Mutations in a helical minibinder against a Pseudomonadota host attachment protein

The binder covers a surface of this host attachment protein made of an N-terminal loop, several neighbouring strands and one side of a helix. Nonpolar side chains on the loop and strands share the site with acidic and basic ones. All structures and effects on binding described here come from computation, and none has been tested in an experiment.

Target sequence, possibly a single domain of the protein: MYHGKPIWVLAANAGFAKLWTAASPSADLEEFKVFENPEARLHERDLTSDLPGRAFDSAGEGRHAMEQQVSPKKEIAIRFAQEIARYLIKNRDAMEKLYVAAGPEFLGLLRQSLNGNWDDDRLVEFSKDYTGLDGRALRSRLPDYL

Starting binder: MASAALRRQRRRLRRAERRLRSMSRRELERFYDQAYDAQRELGRAQARGEDIDEAEVDEILAMMVRIHARRERVERRR

Backbone model:
């Protein structure tokens, strides 16, 4: 009989994340919690990829005076990663081990948000966005023994 | 808007926790399984679109931590 704590699995991107648990290292995944970032959908719909002017025009002192240095999309993703990280840190004692799957950019944001607040020996990362998978498909992408 | 069954389950768990320090190893294993089942049922209710108070989820997670800590103390006495 397994006597450890559950294993937690997070699948995330900048707009959506889902947490799963496994009762034991060999168990199936059970859905546990959803995080939604509706601002990412609104900004994705409203945002353009067009940038004002050419970069060389702003390379000098003009860059320091620019009013719009912050990317709204990036800032929204950072805040979402911080929200997720706070939840994981708050509940760190409830999990035996944490698996995190996210695309490279969002994984970096999560890593930065967890920095200094997590035991590295209990964190396993996958640089893949698995948010579209159901529990069975996600489980098949993970080690047989979690 | 959690169902009455889920609320009864949580009340039962809270009552059982008052006996945590007197539980045997077997009782602790059953209690942990019951707490995990409650956490799982809350997750399923959320998936069904039920409005789940996050404080109830937080309570169950904290309970599981306390049960696990007690199980470890009992193991160390051997």
């Amino acid at each position: 009989m397994y006597h450890g704590k559950p294993i937690w699995v997070l699948a995330a991107n900048a707009g959506f994340a889902k947490l799963w648990t496994a009762a034991s290292p060999s168990a199936d995944l059970e859905e546990f919690k959803v995080f939604e970032n509706p601002e990412a959908r609104l900004h994705e719909r409203d945002l353009t990829s067009d940038l004002p002017g050419r970069a060389f025009d702003s390379a000098g002192e003009g860059r320091h005076a620019m009013e719009q240095q912050v990317s709204p999309k990036k800032e929204i993703a950072i805040r979402f990663a911080q929200e997720i990280a706070r939840y994981l840190i708050k509940n760190r004692d409830a999990m035996e081990k944490l698996y995190v799957a996210a695309g490279p950019e969002f994984l970096g944001l999560l890593r930065q948000s967890l920095n200094g607040n997590w035991d590295d020996d209990r964190l396993v990362e996958f640089s893949k966005d698995y948010t579209g998978l159901d529990g069975r498909a996600l489980r098949s992408r993970l080690p047989d023994y979690l | 808007m959690a169902s009455a069954a889920l609320r009864r389950q949580r009340r039962r768990l809270r009552r059982a926790e008052r006996r945590l320090r007197s539980m045997s190893r077997r009782e602790l294993e059953r209690f942990y399984d019951q707490a995990y089942d409650a956490q799982r049922e809350l997750g399923r209710a959320q998936a069904r679109g039920e409005d789940i108070d996050e404080a109830e989820v937080d309570e169950i997670l904290a309970m599981m931590v306390r049960i696990h800590a007690r199980r470890e103390r009992v193991e160390r006495r051997r």

The binder's second and third helices form the interface. Each trial is compared with the parent sequence, the best design up to that point.

Trial 1 is p.Tyr32Leu + p.Arg44Phe + p.Glu54Arg. In the parent sequence, Tyr32 rests on target Pro6, while Arg44 and Glu54 form salt bridges with target Glu30 and Lys33, respectively. The variant scores far below the parent and has no reliable placement on the target. Losing both charge pairs and putting an arginine near a lysine could contribute.

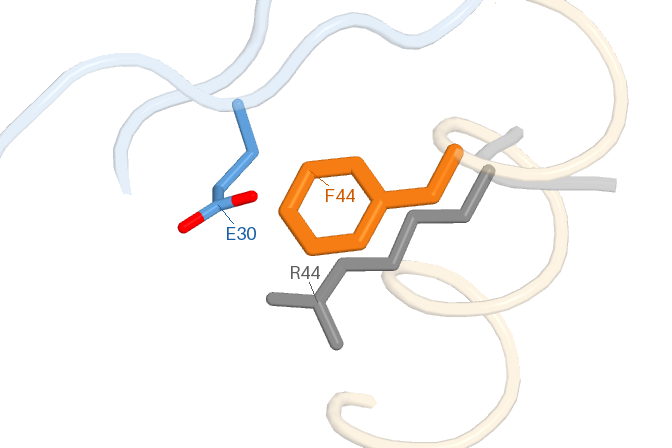
The p.Arg44Phe mutation near target Glu30, overlaid on the parent pose, with the old side chain gray, the new one orange and the target residue blue. The close-ups each come from a single predicted structure, whose polar contacts are dashed; the text follows the consensus of the predictions, so the two can differ.

Trial 2 is p.Tyr36Trp + p.Ala47Lys + p.Val65Tyr. Tyr36 lies against target Pro6 and Ala23 and hydrogen-bonds to Thr21 and the Ala23 backbone. Binder Ala47 grazes target Glu31, and Val65 meets target Asp93 and Ala94. Predicted binding is greatly reduced, leaving the docking uncertain. The larger aromatics may not fit.

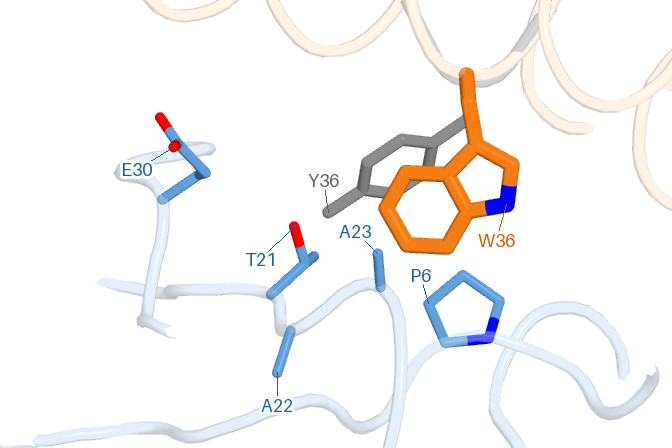
The p.Tyr36Trp mutation on the parent pose, with target Pro6, Thr21, Ala22, Ala23 and Glu30.

Trial 3, p.Gln39Ala + p.Leu61Met, changes two residues that touch target Phe32, with Leu61 also reaching target Trp8. It is far inferior by the score, and no dependable complex emerges. A methyl group and a flexible methionine may cover these aromatics poorly.

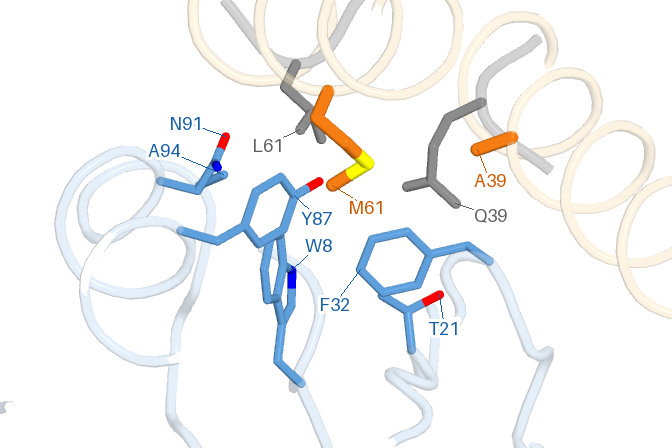
The p.Gln39Ala + p.Leu61Met pair, with target residues including Trp8, Phe32 and Asn91.

Trial 4 is p.Arg25Leu, at a second-helix position without persistent target contact. It scores far below the parent sequence, and the binding mode becomes uncertain. The contacts do not explain this.

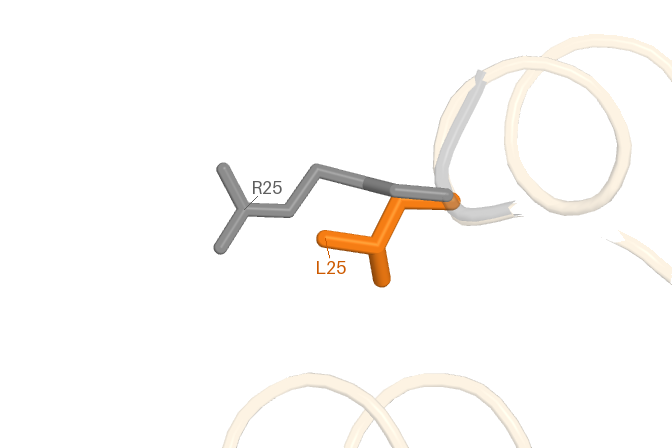
The p.Arg25Leu mutation on the parent pose, with no target residue close enough to draw.

Trial 5 is p.Arg44His + p.Val57Trp + p.Met64Leu. The original residues contact target Glu30, Phe32 and Pro6, respectively. Predicted binding is sharply reduced, with no trustworthy pose. Histidine, short and mostly neutral, is probably a poor partner for glutamate, and tryptophan may crowd the valine's space.

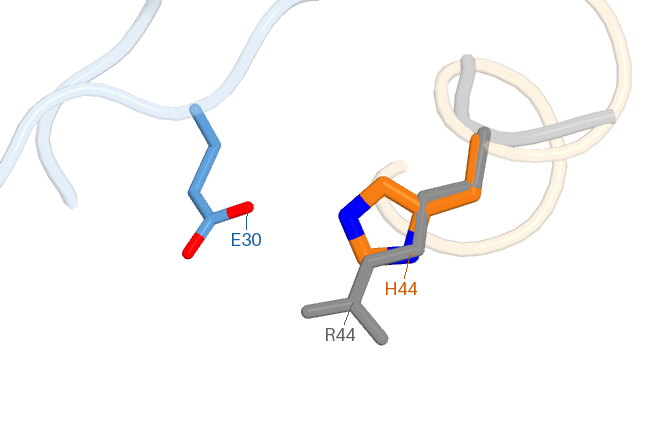
The p.Arg44His mutation on the parent pose, beside target Glu30.

Trial 6 is p.Tyr36Trp + p.Gln46Met + p.Leu61Asn. Tyr36 spans target Pro6, Thr21 and Ala23, Gln46 brushes target Phe32 and Lys33, and Leu61 covers target Trp8 and Phe32. The variant is far inferior by the score and cannot be placed reliably. Polar asparagine may suit the aromatic patch badly. Both variants with Trp36 fare poorly, but neither isolates it.

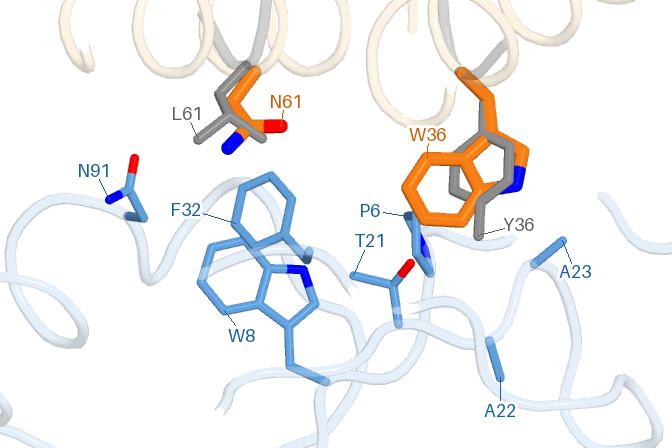
The p.Tyr36Trp + p.Leu61Asn pair on the parent pose, with target residues including Pro6, Trp8, Thr21 and Phe32.

Trial 7 is p.Glu29Asp + p.Gln39Lys + p.Glu54Leu. Glu29 hydrogen-bonds to target His3, Gln39 lies on target Phe32, and Glu54 pairs with target Lys33. The result scores far below the parent, its pose unresolved. Plausible costs are the removed salt bridge and a new charge beside a nonpolar surface.

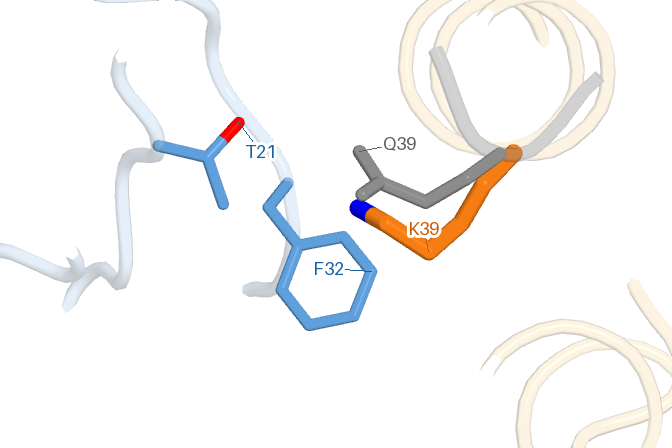
The p.Gln39Lys mutation on the parent pose, near target Thr21 and Phe32.

Trial 8 is p.Tyr36Leu + p.Arg40Tyr. Tyr36 supplies packing and hydrogen bonds around target Thr21 and Ala23, and Arg40 leans on target Glu30. Predicted binding is much reduced, and no convincing arrangement is found. Leucine's lack of a ring and hydroxyl may matter, as may the bulk of the new tyrosine.

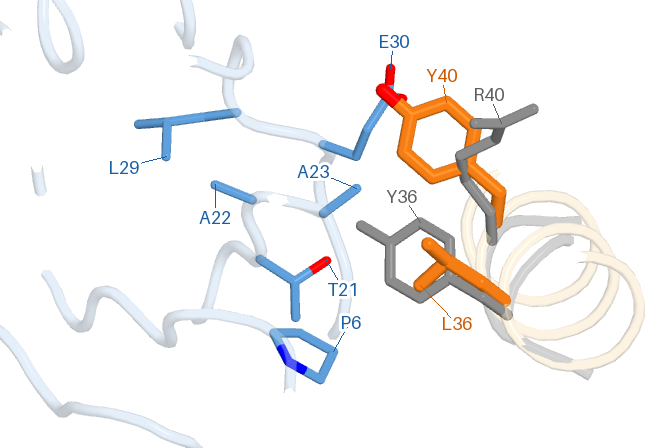
The p.Tyr36Leu + p.Arg40Tyr pair on the parent pose, with target residues including Pro6, Thr21, Ala23 and Glu30.

Trial 9, p.Glu75Leu, replaces a third-helix residue with no lasting target contact. It scores far above the starting design and becomes the parent sequence. Leu75 makes no lasting contact either, but binder Arg71, one turn away, gains a hydrogen bond to the backbone of target Gly4. The effect is probably indirect: leucine may steady the helix, or removing the acid may free Arg71 to face the target.

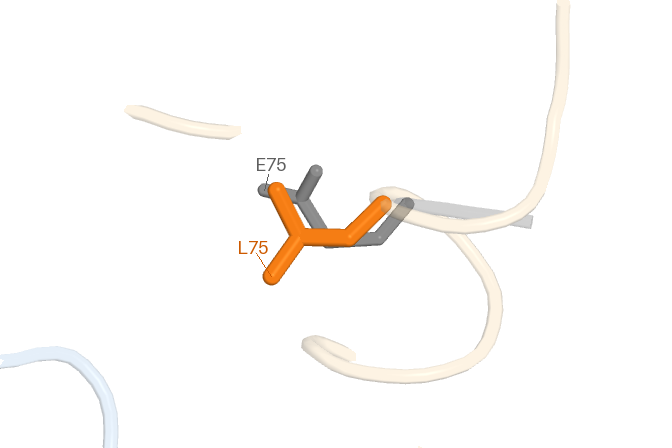
The p.Glu75Leu mutation, with no target residue near enough to show.

Trial 10 is p.Arg40Ile + p.Ala47Arg. Arg40 rests against target Glu30, while Ala47 only just reaches target Glu31. Predicted binding is improved, and both mutations are carried forward. Ile40 keeps the Glu30 contact. Arg47 forms a salt bridge with target Glu31, hydrogen-bonds to its backbone and touches target Val34. This hold on the strand probably outweighs the loss of the Tyr36 bond to target Thr21 and of the Val57 and Leu61 contacts with target Phe32, though neither mutation is tested alone.

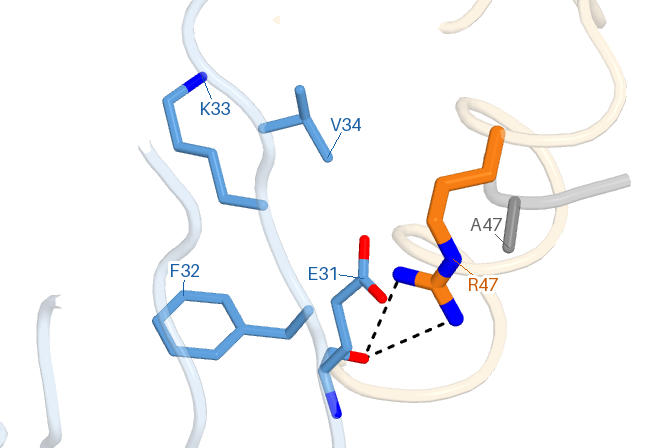
The p.Ala47Arg mutation beside target Glu31, Phe32, Lys33 and Val34.

Trial 11 is p.Glu29Tyr + p.Leu61Ala + p.His68Trp. Here Glu29 contacts target Met1 and His3, Leu61 meets target Trp8, and His68 lies along target Gly4 and Lys5. The variant is far inferior by the score, without a credible pose. Alanine may leave a cavity, while the large rings may crowd the N-terminal loop.

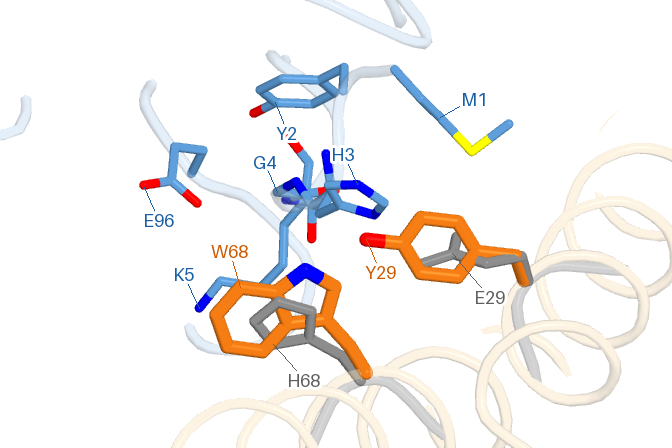
The p.Glu29Tyr + p.His68Trp pair on the parent pose, with target Met1 through Lys5 and Glu96.

Trial 12 is p.Glu29Gln + p.Gln39Met + p.Arg44Lys, at residues that engage target His3, Phe32 and Glu30, respectively. Predicted binding is essentially unchanged, so the parent stays. Gln29 and Met39 preserve their predecessors' contacts, but Lys44 loses the salt bridge. Binder Val57 and Leu61 regain target Phe32, and Tyr36 moves its hydrogen bond from target Ala23 to Thr21. The gains and losses may cancel.

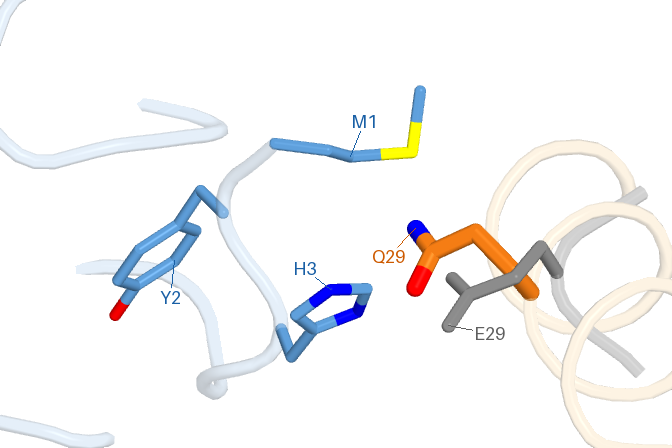
The p.Glu29Gln mutation near target Met1, Tyr2 and His3.

Trial 13, p.Gln39Asn, shortens an amide side chain lying on target Phe32. It scores below the parent sequence. Asn39 still touches that ring, binder Leu61 regains it, and Arg47 adds a hydrogen bond to the Phe32 backbone. These contacts do not explain the decline, although a shorter chain may cover the ring less well.

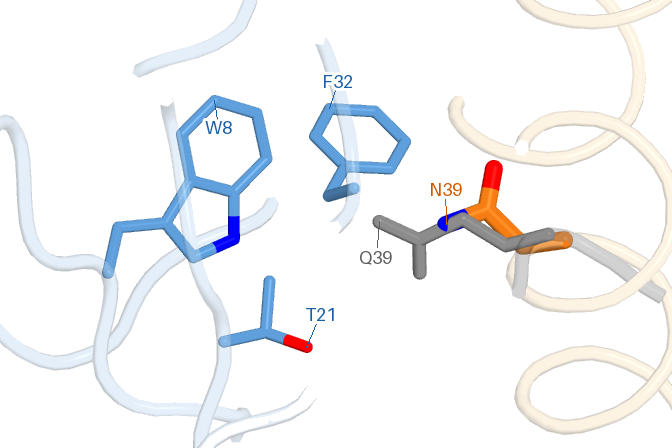
The p.Gln39Asn mutation with target Trp8, Thr21 and Phe32.

Trial 14 is p.Ala38Leu + p.Gln39Met + p.Leu61Ile. Ala38 has no regular target contact, Gln39 touches target Phe32, and Leu61 touches target Trp8. The variant is superior by the score and becomes the parent sequence. Leu38 stays off the interface, Met39 lies on Phe32, and Ile61 trades Trp8 for target Phe32 and Asn91. Binder Val57 returns to Phe32, Arg47 bonds to its backbone, and the Tyr36 hydrogen bond switches from target Ala23 to Thr21. Fuller nonpolar cover of Phe32 is a plausible reason, but Met39 also appears in the neutral trial 12 and cannot take sole credit.

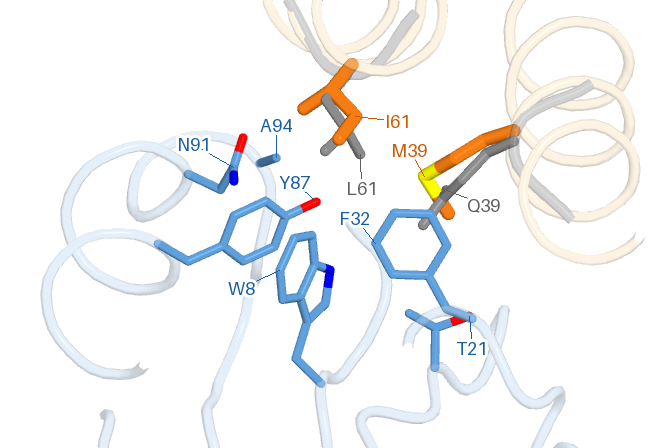
The p.Gln39Met + p.Leu61Ile pair, with target residues including Trp8, Phe32 and Asn91.

Trial 15 is p.Glu29Ser + p.Arg44Met + p.Leu75Met. Glu29 touches and hydrogen-bonds to target His3, Arg44 pairs with target Glu30, and Leu75 has no stable target partner. The variant scores about level with the parent and is not kept. Ser29 retains the hydrogen bond, Met44 gives up the salt bridge, and binder Met75 and Arg71 settle against His3, perhaps compensating.

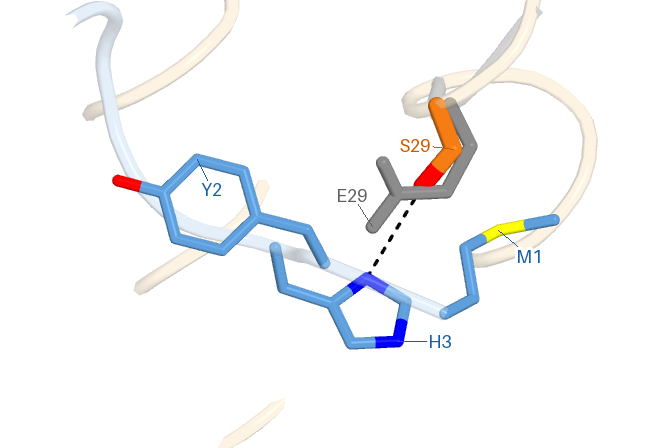
The p.Glu29Ser mutation near target Met1, Tyr2 and His3.

Trial 16, p.Met64Gln, puts an amide where methionine rests on target Pro6. Predicted binding is reduced. The binder adopts a different pose, in which Gln64 only skims target Asp129. This suggests that nonpolar contact with Pro6 helps position the binder.

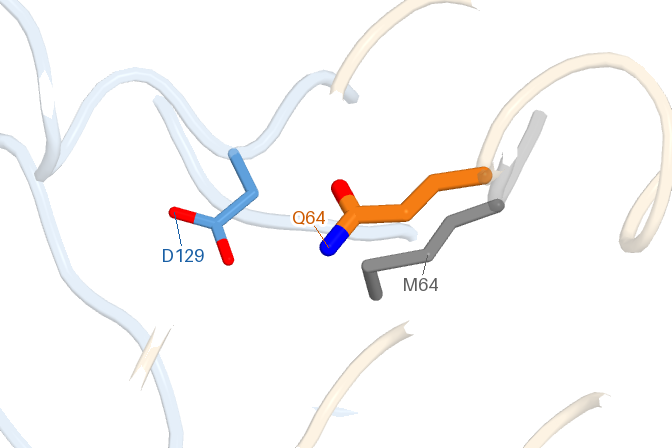
The p.Met64Gln mutation near target Asp129, with the parent binder overlaid on the new pose.

The best design overall comes from trial 14 and carries p.Ala38Leu + p.Gln39Met + p.Arg40Ile + p.Ala47Arg + p.Leu61Ile + p.Glu75Leu. It scores far above the starting binder, and its interface is predicted with confidence.

Final binder: MASAALRRQRRRLRRAERRLRSMSRRELERFYDQAYDLMIELGRAQRRGEDIDEAEVDEIIAMMVRIHARRERVLRRR

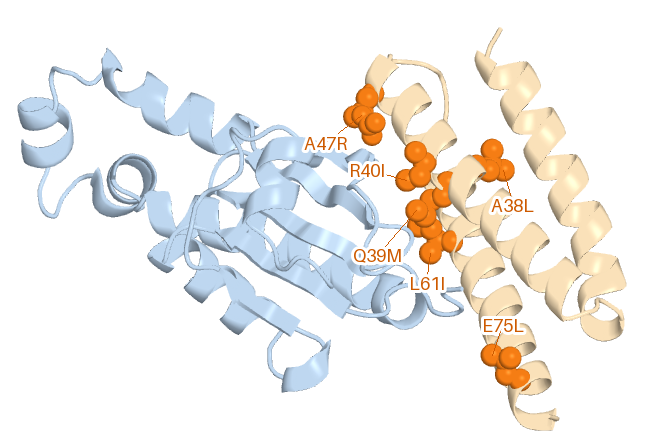
The final complex, with the target pale blue, the binder pale orange and side chains that differ from the start as orange spheres.

The predictions favor a nonpolar centre of moderately sized side chains: binder Met39, Val57 and Ile61 around target Phe32, and Met64 joining Tyr32 and Tyr36 on target Pro6. Around it they favor complementary charges, with binder Arg47, Glu54 and Asp58 facing target Glu31, Lys33 and Lys90, and they accept Ile40 against target Glu30. Binder His68 and Arg71 hold the target's N-terminal loop, with leucine strongly preferred to glutamate at nearby position 75. In the combinations tried, binder position 29 tolerates glutamine or serine as a hydrogen-bond partner for target His3, and the Arg44 salt bridge is dispensable.

Single mutations argue against leucine at binder position 25, asparagine at 39 and glutamine at 64. Less certainly, since the changes come in groups, the predictions disfavor replacing Tyr36 or Glu54, making position 61 small or polar, and adding bulky aromatics to the interface.